Side-chain swaps in a minibinder against a Clostridiales N-acetyltransferase

The target is an N-acetyltransferase from a Clostridiales bacterium, possibly just one domain of the protein. The site lies mainly toward its C-terminal end, where a strand, a helix and nearby loops present hydrophobic side chains among charged ones.

Target sequence: MDEVSIEFKGNKSVAFVGDSEIGVCEFNVLDGKWIIVHTEVNSNYRGSGIAKKLLDRVVAEARNKNIKIIPKCEYAIKVMVGKNEYSDVIE

The starting design is an 85-residue minibinder: GPEYEDADDADDADYYGSANNPRYTELLFAAYMGALSIMRRGGSEEEVRRLLEAIDRAVPDDEAARNRLKAIVLRLVRYYRRRQQ

This is the structural model for those sequences.
């Protein structure tokens, strides 16, 4: 049983199994916007929707703060661009 | 309807490891930002066509990469045109 938890840590969301960090979605702040620059999930945990959970945690924080996101890493671009789900938060 | 509507693109478990090609990632972001700029200026068909042609010139020998880059551009173009009515 590999329970995954997601924590938001300032400029990133981080996925844990126990004490082990197994994934991250990281952004830089530029002109009041969040630029998502890196998304990574440990290969042993891919295929379980963890990358989307990481991204959606960052998106939730941005929505709560009325901040716009510019997706820059490949995962974020593929998931967010041209999607109704993210239209309220994407720059 | 394009084959990349939301339901067909809903693989949330995208293989992240292949995203470590920095040249492809730079091209992807440039294509996205270029398309976004075009659509904010009214979405000229001529400018969209020129962007798609620029992708062909930038990646002449990798059809899969060209198709992925163009798909992002066309997805954004379609999204904006549908919302502009």
């Amino acid at each position: 049983m590999d329970e995954v938890s997601i924590e938001f840590k300032g400029n990133k969301s981080v996925a844990f199994v126990g004490d082990s960090e197994i994934g991250v979605c990281e952004f830089n702040v530029l002109d009041g916007k969040w630029i998502i620059v890196h998304t990574e999930v440990n290969s042993n945990y891919r295929g379980s929707g963890i990358a989307k959970k990481l991204l959606d945690r960052v998106v939730a924080e941005a929505r709560n703060k009325n901040i716009k996101i510019i997706p820059k890493c490949e995962y974020a671009i593929k998931v967010m661009v041209g999607k109704n789900e993210y239209s309220d938060v994407i720059e | 309807g394009p084959e990349y509507e939301d339901a067909d693109d809903a693989d949330d478990a995208d293989y992240y490891g292949s995203a470590n090609n920095p040249r492809y990632t730079e091209l992807l972001f440039a294509a996205y930002m270029g398309a976004l700029s075009i659509m904010r200026r009214g979405g000229s068909e001529e400018e969209v066509r020129r962007l798609l042609e620029a992708i062909d010139r930038a990646v002449p020998d990798d059809e899969a990469a060209r198709n992925r880059l163009k798909a992002i551009v066309l997805r954004l173009v379609r999204y904006y045109r549908r919302r502009q009515q």

All structures and binding outcomes here come from a computational model, and none has been measured.

At the start, binder helix 1 lays Y24, L28, F29 and Y32 across the target between I70 and V81, and its R40 reaches target E91. Binder helix 3 sets I72, R75, L76 and Y79 against the target stretch from I77 to N84. Each round makes one or more swaps in the incumbent, the best binder so far, and is judged against it.

Round 1 combines Y16R, T25Y and L76N, and predicted affinity decreases sharply. In the incumbent, loop residue Y16 grazes target V41, R46 and Y75, T25 on helix 1 brushes target K72 and E74, and L76 rests against target V81. The model cannot place the variant reliably. A polar asparagine may suit the valine poorly, or a tyrosine at 25 may crowd the interface, but these effects cannot be separated.

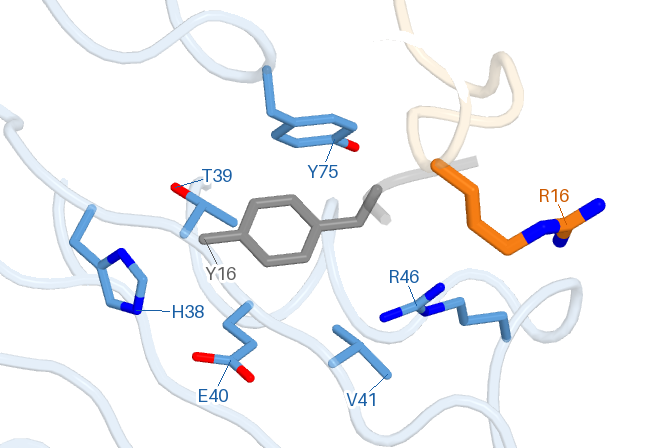
Y16R overlaid on the earlier pose, with the old side chain gray, the new one orange and target residues, including V41, R46 and Y75, blue. Throughout, dashed lines are the polar contacts of just the one model drawn; the description keeps to bonds found in a majority of the models.

Round 2 tries Y79A alone, which is predicted to be deleterious. The tyrosine on helix 3 lies against target loop residues G82 and N84, while alanine reaches only G82. Binder I72 gains a contact with target V81, but that does not make up the difference. The large ring probably covers this loop in a way a methyl group cannot.

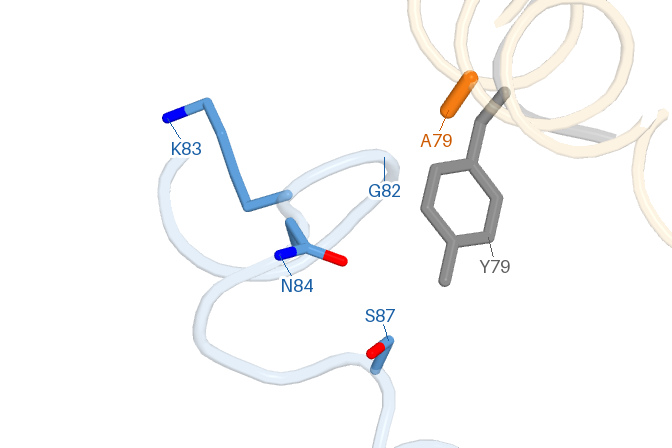
Y79A beside target G82, K83, N84 and S87.

Round 3 makes F29L, and the variant is far less likely to bind, by the model. From helix 1, F29 nestles against target I70, P71, K72 and I77, and with leucine there is no dependable bound arrangement. Leucine is also hydrophobic, so this patch seems to need the size or flat shape of the ring as well.

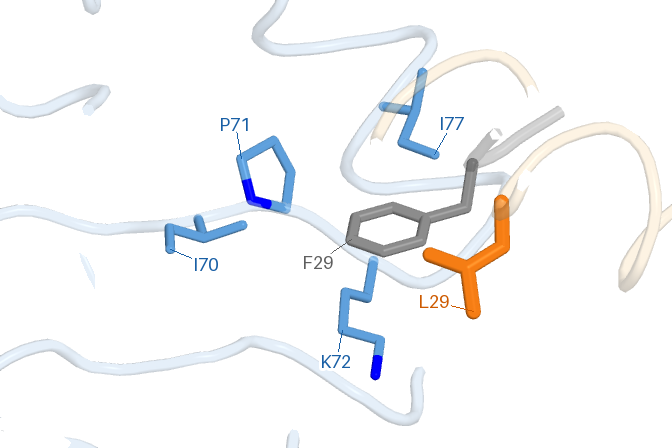
F29L among target I70, P71, K72 and I77.

Round 4 brings Y16F, F29Q and L76I, and comes out far behind in the prediction. The swaps remove a hydroxyl near target V41, R46 and Y75, put a polar amide where F29 was packed, and change the branching of the side chain facing target V81. No trustworthy complex emerges. Given round 3, losing F29 is the likeliest cause, though it is not isolated here.

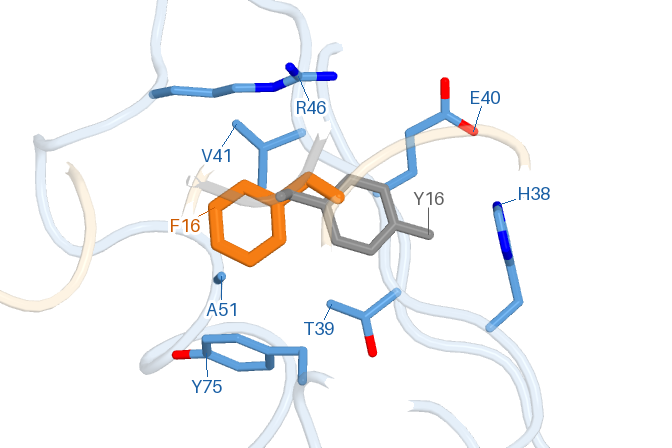
Y16F with nearby target residues, including V41, R46 and Y75.

Round 5 tests L36K, which is predicted to be beneficial. The leucine on helix 1 only skims target E91, the last residue of that chain, whereas lysine donates a hydrogen bond to its backbone. A long, flexible side chain with a positive tip plausibly suits this acidic end of the target better than a hydrophobic one. L36K is carried forward in the new incumbent.

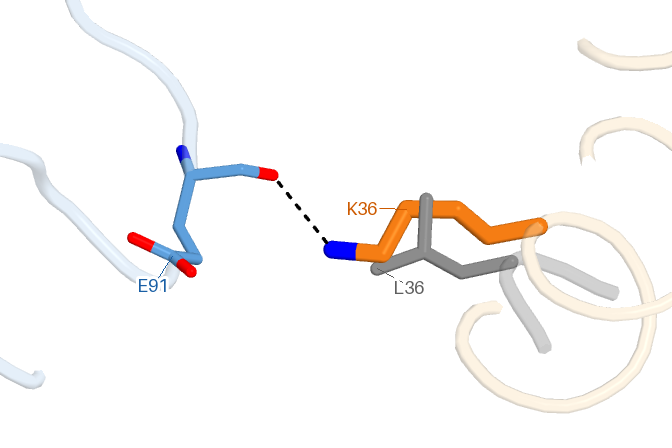
L36K next to target E91.

Round 6 puts together P2Y, F29L and Y32F, and predicted affinity falls steeply. Loop residue P2 has no lasting contact with the target, while Y32 sits against target P71 and V81, beside the patch that F29 covers. The variant cannot be docked with confidence. F29L did similar damage by itself, so this says little about whether Y32 needs its hydroxyl.

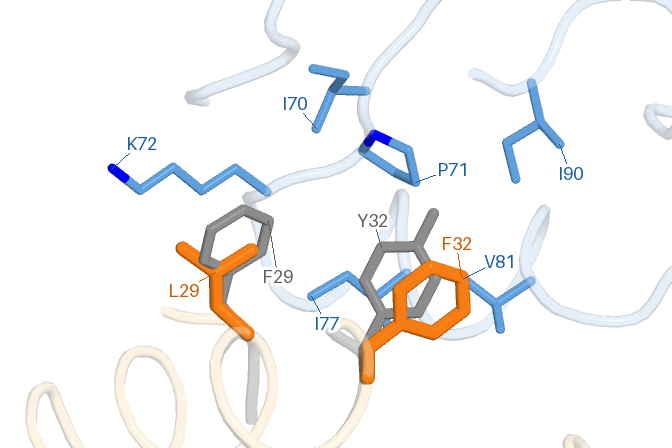
Y32F and F29L overlaid on the earlier pose, with target residues including P71, I77 and V81.

Round 7, with Y15R, Y32W and R40A, is predicted to be strongly deleterious. In the incumbent, loop residue Y15 leans on target E74 and K78, Y32 covers target P71 and V81, and R40 hydrogen-bonds to the backbone of target E91. The variant has no reliable placement. Tryptophan may be too bulky at 32, but with all these contacts disturbed together, no single swap can be blamed.

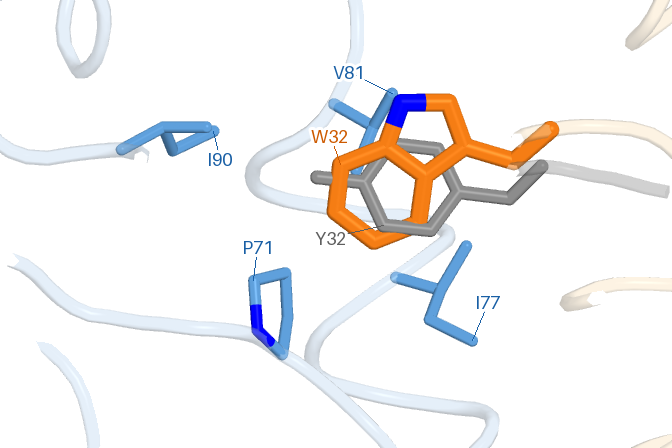
Y32W near target P71, I77, V81 and I90.

Round 8 makes D14N, which is predicted to be neutral. The loop aspartate has no consistent target partner in this incumbent, and asparagine only brushes target R46. The charge seems to matter little, and the swap is not kept.

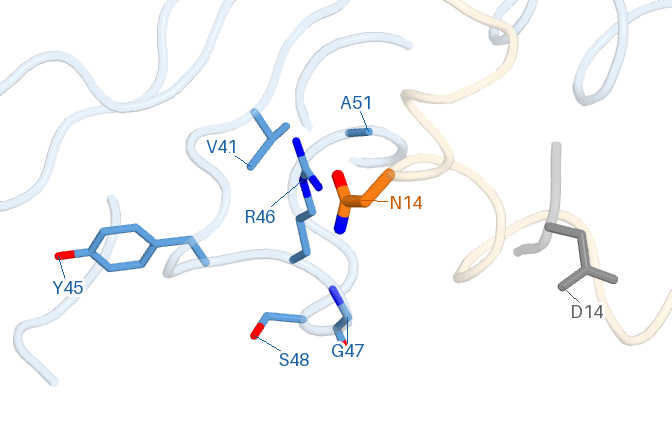
D14N, with the old binder overlaid on the new pose, near target Y45, R46 and G47.

Round 9 tries F29R, and the design is much less likely to bind, by the model. The ring that meets target I70, P71, K72 and I77 is gone, and no credible complex forms. Arginine probably fails because it brings a charge to a largely nonpolar patch, next to the already positive target K72.

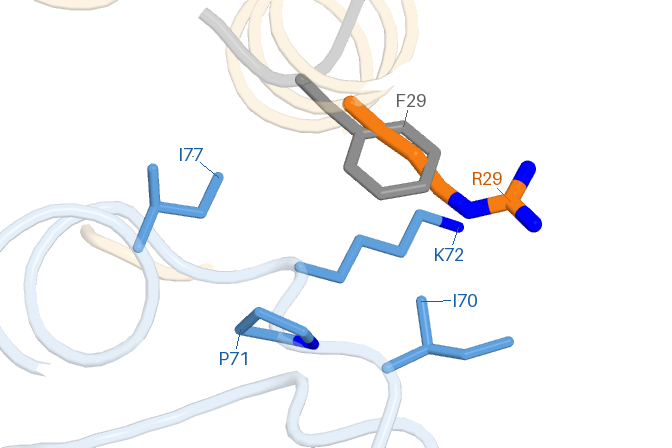
F29R facing target I70, P71, K72 and I77.

Round 10 combines P2E, A64K and Y79A, and lands far behind in the prediction. Neither loop position 2 nor helix 3 position 64 holds a target contact, before or after. Alanine at 79 still meets target G82, as the tyrosine does in this incumbent, but the binder shifts and its R40 loses the hydrogen bond to target E91. Y79A probably contributes, as in round 2, and the other swaps may add to the loss indirectly.

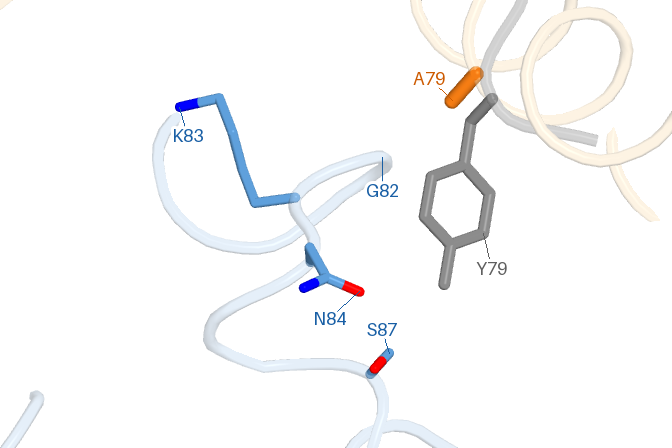
Y79A against the target loop carrying G82, K83, N84 and S87.

Round 11 tests D12S, and predicted affinity is about unchanged. The loop aspartate forms a salt bridge with target K78, while serine, in a shifted pose, merely grazes target R46. That bridge appears dispensable, as ion pairs on flexible loops often are. The incumbent stays.

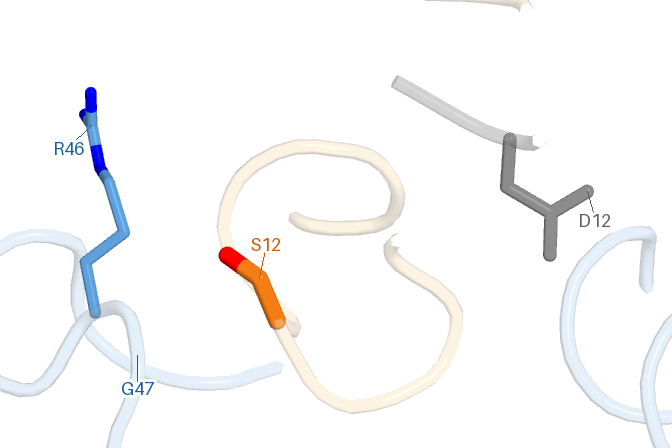
D12S, with the old binder overlaid on the new pose, near target R46 and G47.

Round 12 makes E5W and comes out level in the prediction. The pose moves, but neither side chain at this loop position keeps hold of the target. A large aromatic presumably adds little without a surface to lie on, and it is not retained.

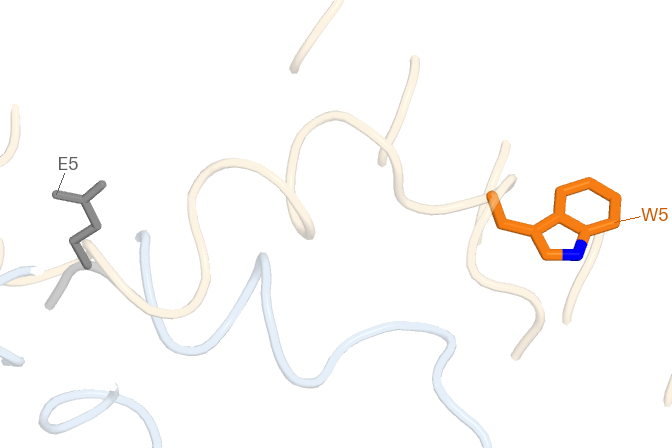
E5W, with the old binder overlaid on the new pose and no target residue close enough to draw.

Round 13 introduces A13E, N20S and R40Q, and predicted affinity increases. Loop positions 13 and 20 have no stable target contact in either form, and glutamine at 40 gives up the hydrogen bond to the backbone of target E91. The binder settles differently, however, and its Y32 now also packs against target I77. That extra packing may help, but the swapped residues' own contacts do not explain the gain, and none can take individual credit. All three swaps join L36K in the incumbent.

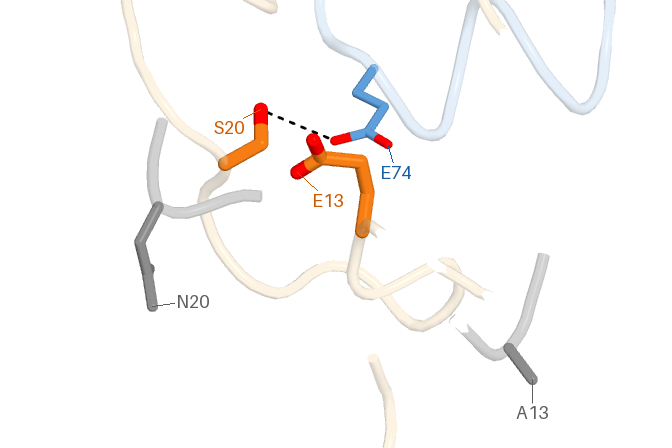
A13E and N20S, with the old binder overlaid on the new pose and target E74 drawn.

Round 14 applies Y15N, Y24D and L76Q, a set predicted to be deleterious. Y15 has no steady partner in this incumbent, and asparagine just skims target R46. Aspartate at 24 loses the tyrosine's packing against target E74, while glutamine at 76 still meets target V81. As the binder shifts, its Y16 gains target Y75 and its Y79 gains target S87, but its Y32 loses target I77. An acid near a glutamate and an amide against a valine are both plausible costs.

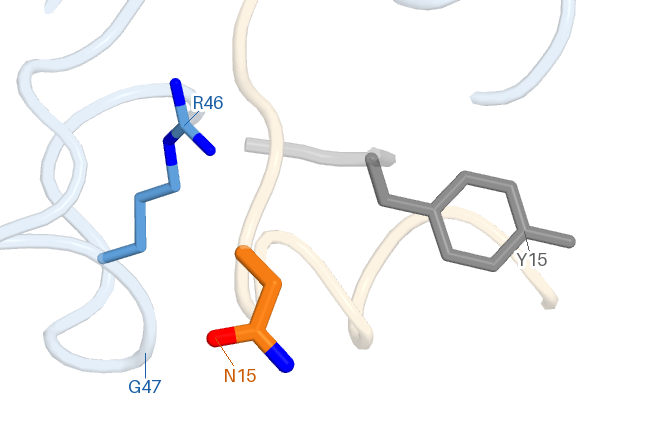
Y15N, with the old binder overlaid on the new pose, beside target R46 and G47.

Round 15 tries L76Y, which is predicted to be neutral. Tyrosine rests on target V81 as leucine does. The pose adjusts so that binder Y79 picks up target K83 and S87, while binder Y32 lets go of target I77. Position 76 evidently has room for a ring, with gains and losses perhaps cancelling. Leucine stays.

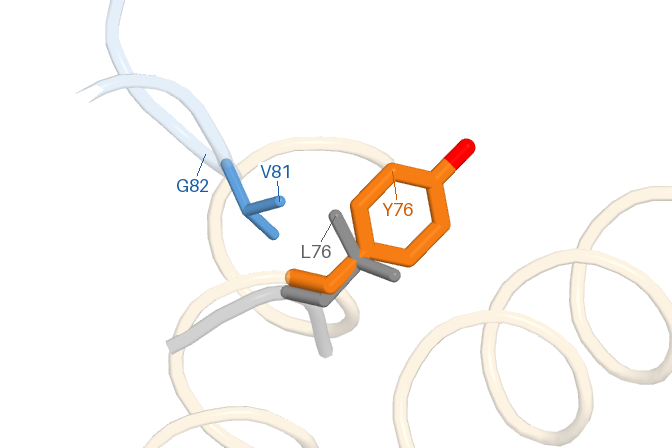
L76Y beside target V81 and G82.

Round 16 combines E13N, F29L and R68K, and predicted affinity decreases greatly. Loop position 13 and helix 3 position 68 make no sustained target contact either way. In the shifted complex, leucine at 29 keeps target K72 but no longer reaches I70, P71 or I77. Losing that hydrophobic packing is the likely cause, consistent with F29L alone.

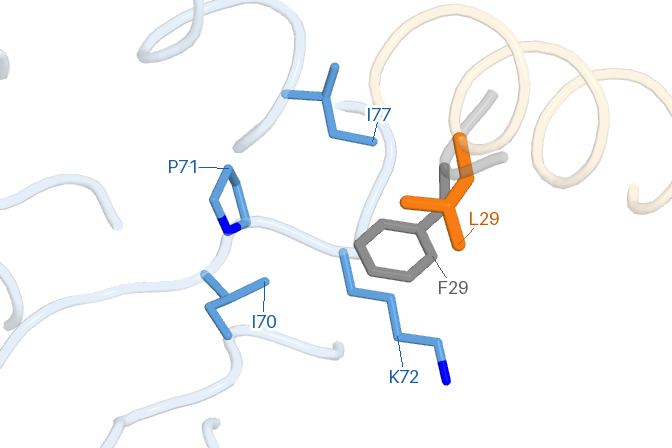
F29L with target I70, P71, K72 and I77.

Round 17 repeats D14N on the current incumbent, and the variant is about as likely to bind, by the model. This time D14 has a salt bridge with target R46, which disappears with asparagine as the pose shifts. As in round 11, a salt bridge from the binder's loop seems to be worth little. The incumbent is unchanged.

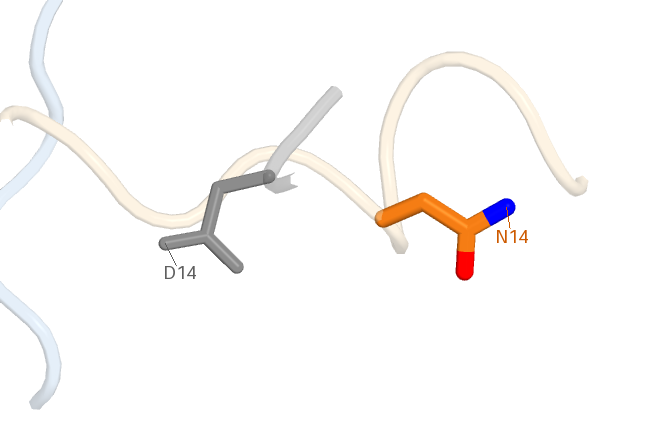
D14N, with the old binder overlaid on the new pose and no target residue within drawing range.

Round 18 makes E5R, E13L and F29E, and is predicted to be highly deleterious. Position 5 loses a faint contact with target R46, and position 13 remains unengaged. The binder moves, and its new E29 packs against target K72 and forms a salt bridge with it, but loses target I70, P71 and I77. The ion pair apparently cannot replace the ring's packing, although the loop swaps may also contribute.

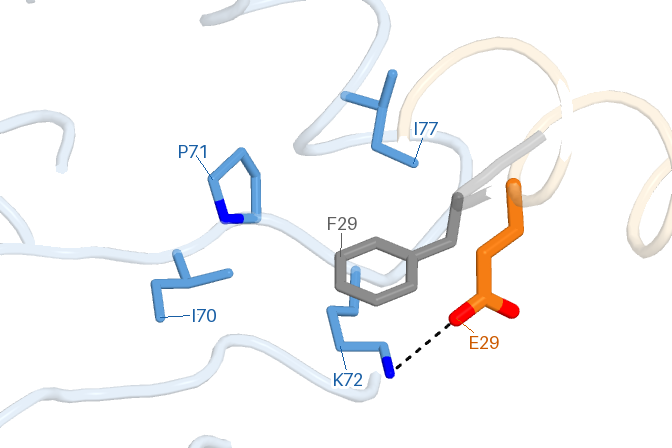
F29E near target I70, P71, K72 and I77.

Round 19 tests E3R, E5K and Y79I, and comes out far behind in the prediction. Both loop glutamates lightly touch target R46, and their positive replacements do not. Isoleucine at 79 still meets target G82. In the altered pose, binder Y15 gains target Y75, while binder R75 stops packing against target K83. Repulsion from target R46 and loss of the ring at 79 could each matter, but this round cannot tell them apart.

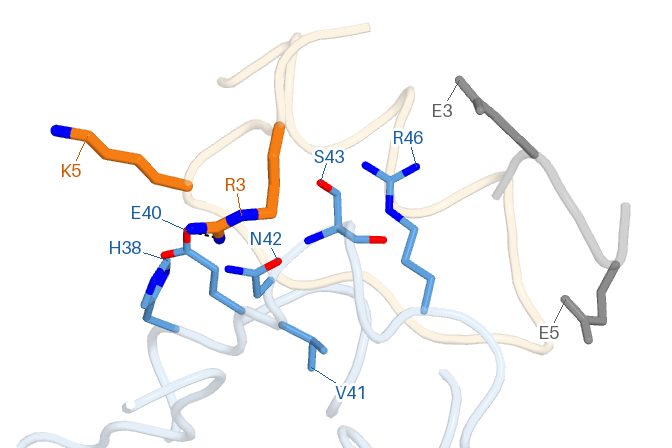
E3R and E5K, with the old binder overlaid on the new pose, near target residues including E40, V41 and R46.

The best design overall is the incumbent from round 13, carrying A13E, N20S, L36K and R40Q. By the model, it is far more likely to bind than the start, and its interface is confidently predicted.

Final sequence: GPEYEDADDADDEDYYGSASNPRYTELLFAAYMGAKSIMQRGGSEEEVRRLLEAIDRAVPDDEAARNRLKAIVLRLVRYYRRRQQ

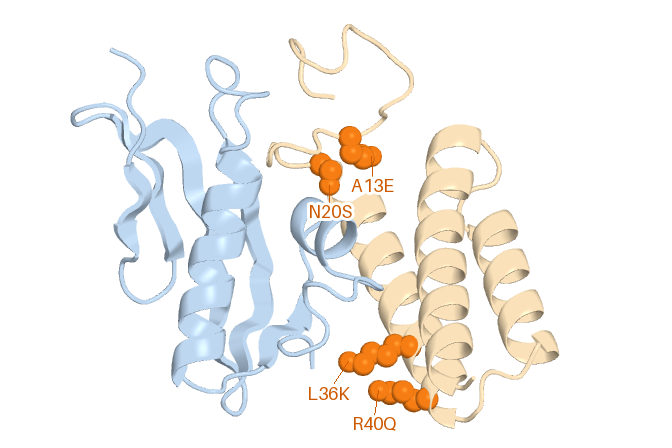
The whole final complex, with the target pale blue, the binder pale orange and side chains that differ from the start as orange spheres.

Above all, the predictions favor phenylalanine at binder position 29, set against target I70, P71, K72 and I77. Around it on helix 1, Y24 and L28 cover target E74, L28 also meets target I77, and Y32 spans target P71, I77 and V81. On helix 3, I72 packs against target I77, and R75 hydrogen-bonds to the backbone of target K78 and V81. These supporting residues are never swapped alone, so their individual worth is uncertain.

Toward the edges, the predictions favor lysine over leucine at binder position 36, where it reaches the backbone of target E91, and tyrosine over alanine at 79, on target G82. Leucine or tyrosine serves at 76, against target V81. The binder's Y4, D14 and Y16 gather around target R46 in the final complex, but this loop's contacts vary between poses, and its single swaps are all predicted to be neutral.

The main things to avoid are an aliphatic, polar or charged replacement for binder F29 and a small side chain at 79. Polar residues at 76, an acid at 24 and positive charges at 3 and 5 are also suspect, though only from combined swaps. In these predictions, keeping the aromatic packing matters more than making a salt bridge.